Designing a minibinder against Paenibacillus thioredoxin

The target is a thioredoxin from Paenibacillus: MTLKEWSEQDLLAWTPATTEAVEPEFPENAAEGHLAHSEPRYIFFYTPLCGTCKVGERMLEVVQALNPRTAMGRCNINFSPLLARNWQIESVPCLVRWQQGAMDKKYRFDDVQELHRWMNVTTNG

The starting design is an 80-residue minibinder: SKFSNEEILDLALGLLMEEDEEEVEKQLREMSEEEKERFARAYNLLRKEVEKALEEGDFSPFFNFEDPEVMERIERKLKQ

The site is mostly helical. The target's Met1, Met59, Val62, Ala65, Leu66 and Val112 provide a nonpolar surface, accompanied by polar and charged residues such as Arg58, Asp111, Gln113 and Arg117. The binder meets it with three helices, of which helix 3 supplies the longest run of contacts.

All structures and binding effects described here are computed, not measured. Each variant is built on the best design so far, the incumbent, and compared with it.

(1) Versus the incumbent, E33Q is predicted to bind about equally well. The binder's Glu33, on helix 3, has no lasting contact with the target, and its neutral counterpart glutamine only grazes target Asn67. The charge seems to matter little here, and the starting design stays.

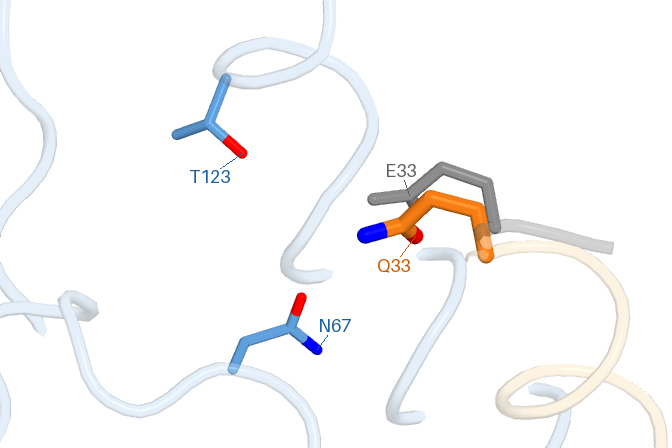
E33Q near target Asn67 and Thr123, with the old side chain in gray, the new one in orange and target residues in blue. Dashes in these pictures mark polar contacts in a single prediction; the text counts only contacts that most of the models share.

(2) The substitution modeled here is K36M, and it appears to impair binding severely. Lys36, on binder helix 3, lies against target Leu66 and hydrogen-bonds to its backbone. Methionine is similarly long but cannot donate that bond, which may be why the variant has no reliable placement on the target. Lys36 is kept.

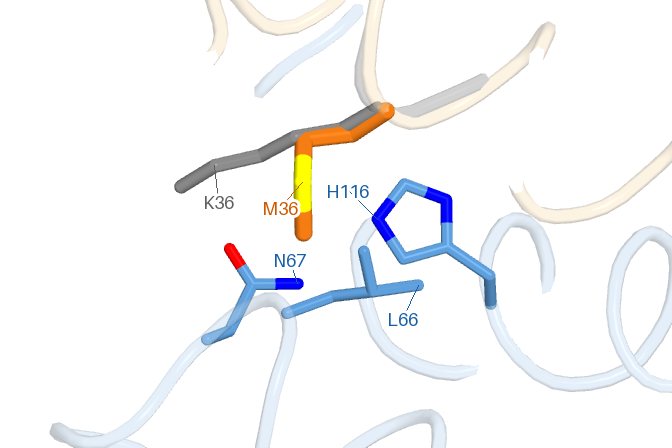
K36M overlaid on the earlier design's pose, with target Leu66, Asn67 and His116.

(3) With L28V, binding is expected to decrease relative to the incumbent. Leu28, on binder helix 2, touches both Ala65 and Leu66 of the target. Valine retains only Leu66, suggesting that it is too short to cover this nonpolar patch, and it is not adopted.

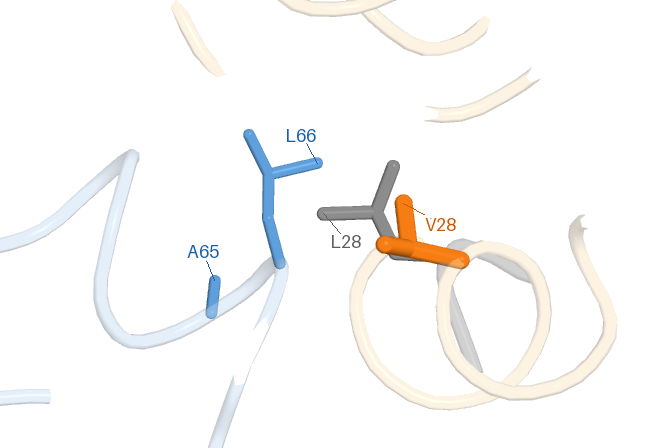
L28V beside target Ala65 and Leu66.

(4) Introducing K36F into the binder sharply lowers its predicted affinity. As with methionine, no dependable bound arrangement emerges, so the new contacts cannot be read. Neither hydrophobic side chain can replace lysine's hydrogen bond to the target's Leu66 backbone, a plausible common cause.

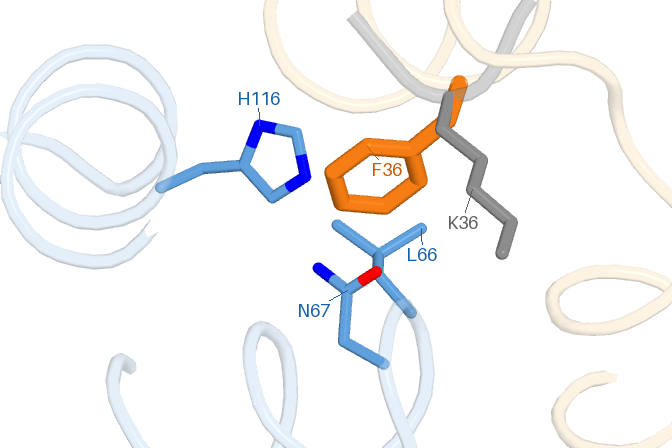
K36F overlaid on the earlier design's pose, with target Leu66, Asn67 and His116.

(5) Against the incumbent, N44S is predicted to bind better. Asn44, on binder helix 3, rests against target Asp111, whereas serine hydrogen-bonds to Asp111 and to the backbone of target Gln113. Target His116 also joins in, forming a hydrogen bond with binder Glu37 and packing with binder Ala40. The smaller side chain may let the helix seat more snugly. This variant becomes the incumbent.

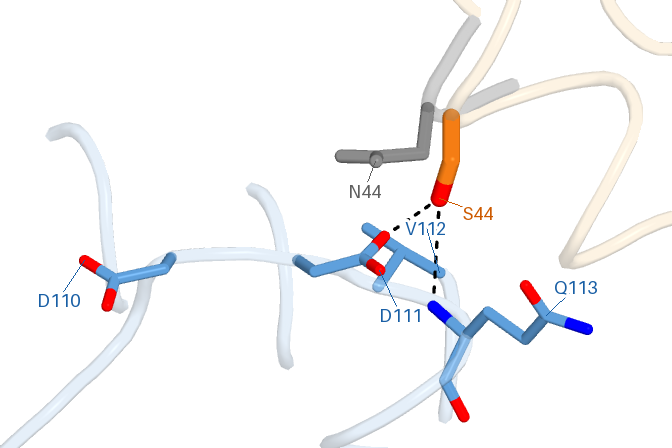
N44S with target Asp110, Asp111, Val112 and Gln113.

(6) When E25W is modeled, it appears to weaken binding greatly. Glu25, on binder helix 2, contacts target Met1. Tryptophan keeps that contact and adds the target's Glu61, Val62 and Ala65, while binder Phe39 also reaches Val62. The contacts do not explain the loss, but they show that touching more of the target need not improve a prediction. Glu25 stays.

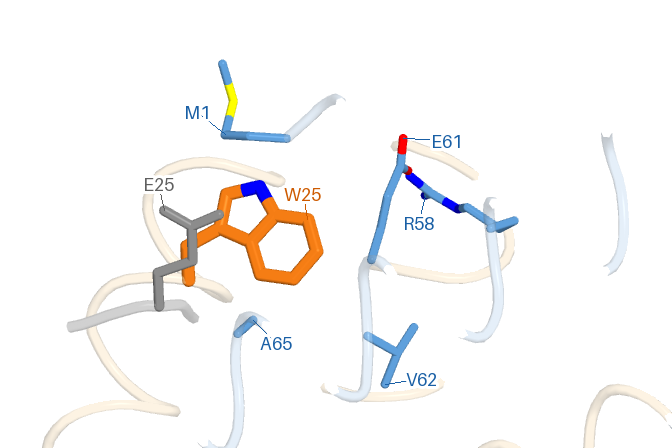
E25W among target Met1, Arg58, Glu61, Val62 and Ala65.

(7) With Y43F in place, binding is expected to fall below the incumbent's. At this helix 3 position, either ring sits against the target's Val62 and Val112. The tyrosine hydroxyl is the only chemical difference, so it seems to contribute, although no contact reveals how. The binder keeps Tyr43.

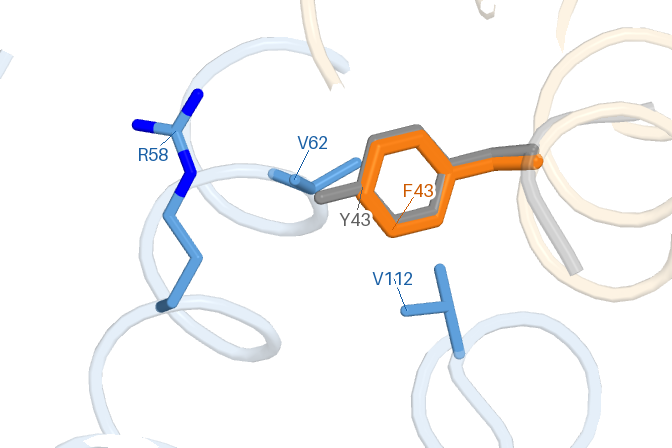
Y43F with target Arg58, Val62 and Val112.

(8) Introducing R47M leaves predicted affinity about unchanged. In the starting design, Arg47 on binder helix 3 lies against target Met59 and bonds to the Asp110 backbone, but in the incumbent it only brushes them. Methionine brushes target Val55 instead, and binder Ser44 gains packing against Asp111. This looks like an exchange of marginal contacts, and the incumbent stands.

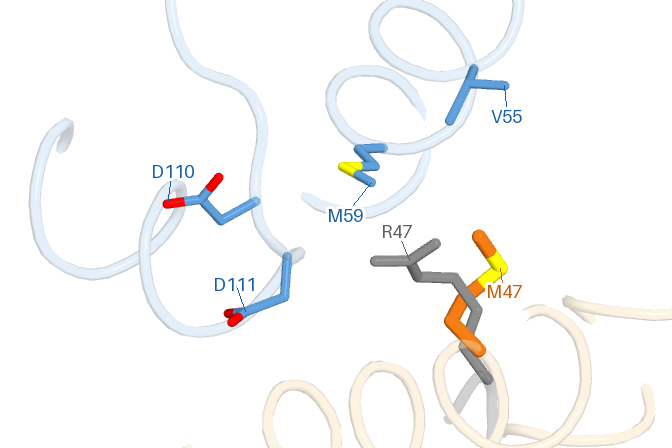
R47M with target Val55, Met59, Asp110 and Asp111.

(9) Versus the incumbent, which now carries Ser44, K36M is again predicted to bind far worse. The variant cannot be placed on the target with any certainty. The bonds gained along helix 3 apparently cannot make up for losing lysine's hold on target Leu66.

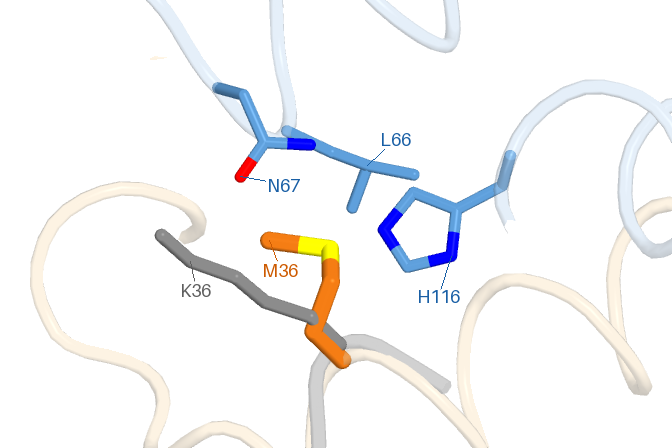
K36M superimposed on the earlier design's pose, near target Leu66, Asn67 and His116.

(10) The change modeled in this case is E30K, and it appears to leave binding essentially unaffected. Neither residue makes a persistent target contact from this spot on helix 2, which probably explains why reversing the charge is tolerated. Binder Ser44 gains packing against target Asp111 without evident benefit, and the substitution is not carried forward.

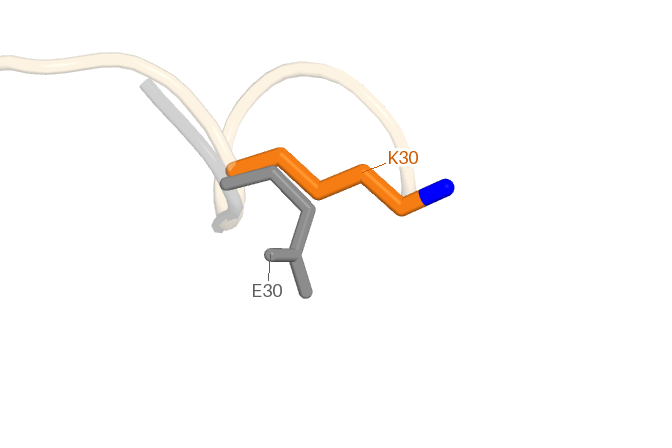
E30K, with no target residue near enough to draw.

(11) Once E18W is made, binding is expected to decrease. Glu18, in a binder loop, lies against target Arg58, and tryptophan does the same. An aromatic ring can pair well with arginine, but this swap gives up a negative charge beside a positive one, which may be the cost.

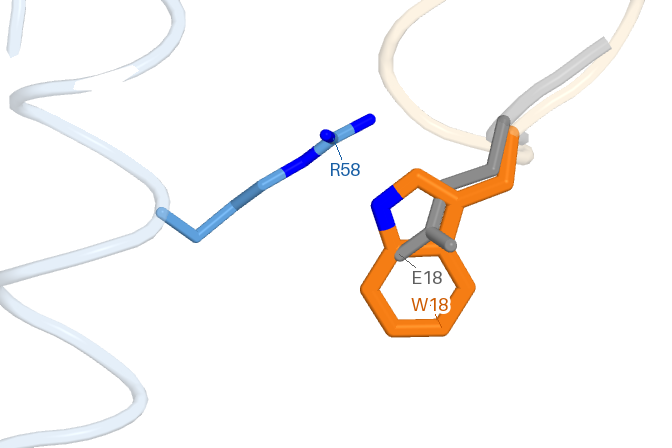
E18W beside target Arg58.

(12) Putting E18D into the binder lowers its predicted affinity. Aspartate keeps the charge and even forms a salt bridge with target Arg58 in place of glutamate's packing. Charge alone therefore cannot explain this position. Glutamate may offer a combination of reach and charge that both replacements lack, and it is retained.

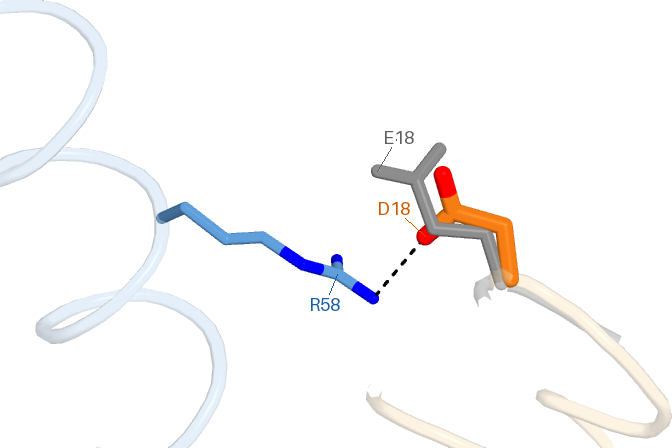
E18D beside target Arg58.

(13) Compared with the incumbent, F39S is predicted to bind far worse. Phe39, on binder helix 3, presses against target Leu66. Serine makes no stable contact with the target, and the binder sits in a different pose. The large nonpolar ring probably both covers Leu66 and helps orient the binder. Phe39 remains.

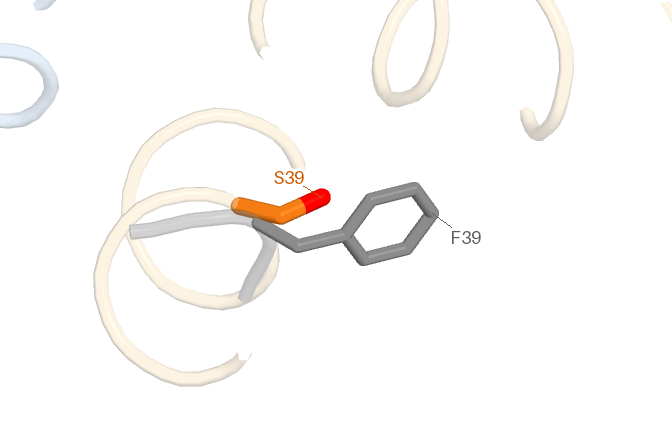
F39S, with the old binder laid onto the new pose and no target residue close enough to draw.

(14) Modeling R47Q suggests that it enhances binding. Where arginine only skims the target's Met59 and Asp110, glutamine hydrogen-bonds to the backbone of target Val112. Binder Ser44 also gains packing against Asp111, but that happens with R47M and E30K too, without improvement, so the backbone bond is the likelier cause. The incumbent now carries N44S+R47Q.

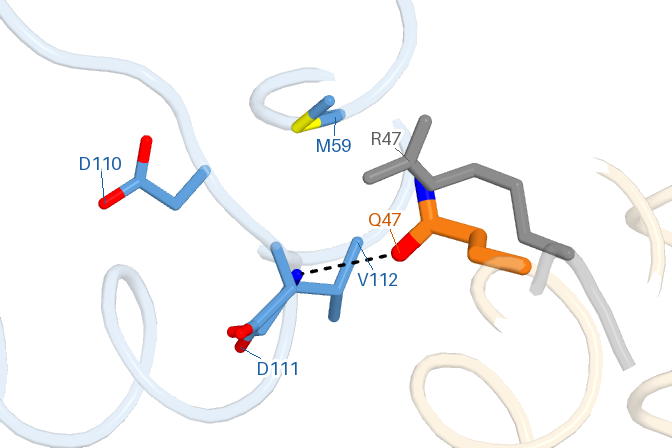
R47Q with target Met59, Asp110, Asp111 and Val112.

(15) With E25I, binding is expected to stay roughly level with the incumbent's. Glutamate's packing against target Met1 gives way to light contact with Met1 and Ala65. The charge seems dispensable, which suggests that tryptophan's trouble at this position comes from its size or shape. The incumbent is unchanged.

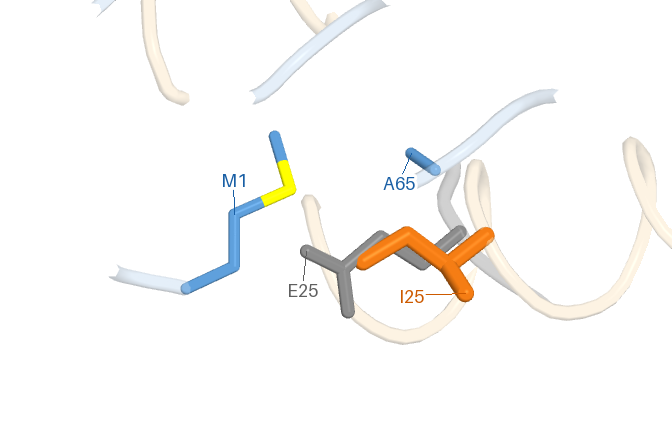
E25I with target Met1 and Ala65.

(16) Introducing L28V into the current incumbent reduces its predicted affinity. Valine again holds on to target Leu66 but loses Ala65. Seeing the same loss in two backgrounds supports the idea that leucine's reach matters, and Leu28 stays.

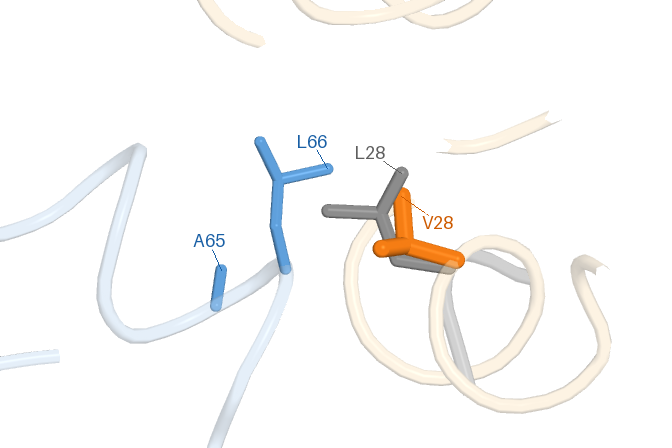
L28V next to target Ala65 and Leu66.

(17) Versus the incumbent, L16Y is predicted to bind better. Neither leucine nor tyrosine makes sustained contact with the target from this position on helix 1, although binder Gln47 gains packing against target Asp111. The effect may be indirect, perhaps through how the binder's helices settle together, but the contacts do not establish a cause. Tyr16 joins the incumbent.

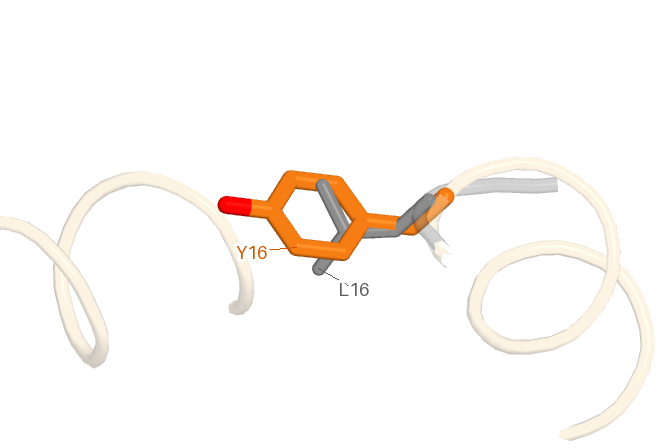
L16Y, with no target residue near enough to show.

(18) The substitution modeled here is Q47R, a return to the original residue, and it appears to impair binding greatly. Arginine lies against target Met59 but gives up glutamine's packing with Asp111 and its bond to the Val112 backbone. Binder Ser44 also loses its packing against Asp111. This reinforces the inference that the shorter, neutral amide suits this spot, and Gln47 is kept.

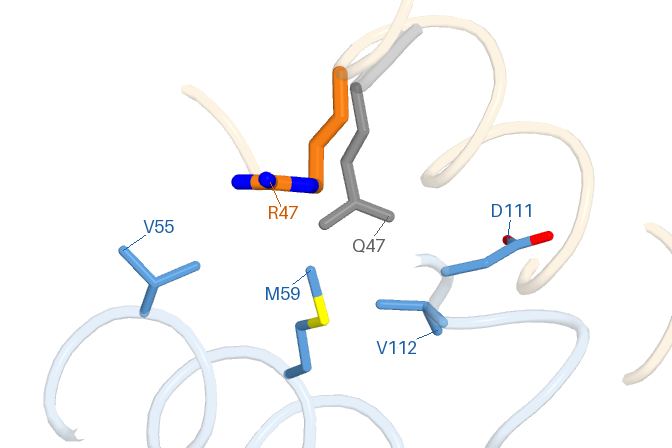
Q47R with target Val55, Met59, Asp111 and Val112.

The best design overall carries L16Y+N44S+R47Q. It is predicted to bind far better than the starting design, and its interface is modeled with confidence.

Its sequence is: SKFSNEEILDLALGLYMEEDEEEVEKQLREMSEEEKERFARAYSLLQKEVEKALEEGDFSPFFNFEDPEVMERIERKLKQ

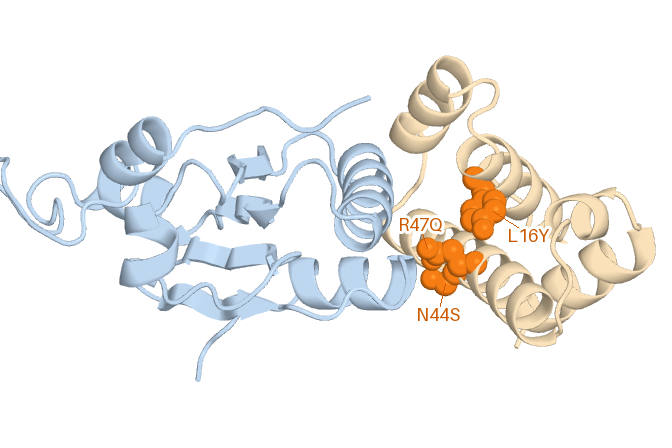
The final complex, with the target in pale blue, the binder in pale orange and the side chains changed by L16Y+N44S+R47Q as orange spheres.

What does this target want from a binder? The predictions favor, first, a close hold on its Leu66. That means lysine at binder position 36 to bond to the backbone, a large nonpolar ring such as phenylalanine at 39, and leucine at 28, long enough to reach target Ala65 as well.

Second, they favor compact, neutral hydrogen-bonding side chains facing the target's Asp111 to Gln113. In the final design, binder Ser44 bonds to Asp111 and to the backbones of Val112 and Gln113, while Gln47 also bonds to the Val112 backbone. Nearby, tyrosine is preferred to phenylalanine at binder position 43, over the target's Val62 and Val112. Glutamate is preferred at 18, beside target Arg58, and tyrosine at 16 appears to help without direct contact.

The binder's Leu15, Ala40 and Arg41 add packing, and its Glu21 and Glu37 form salt bridges with target Arg58 and Arg117, respectively, though no variant tests these positions. The substitutions tried at 30 and 33 make little predicted difference, as does isoleucine at 25.

The predictions argue most strongly against hydrophobic replacements for Lys36, serine at 39, tryptophan at 25 and a return to arginine at 47. They also disfavor shortening Leu28 or swapping Glu18 for aspartate or tryptophan, even where the swap creates a salt bridge.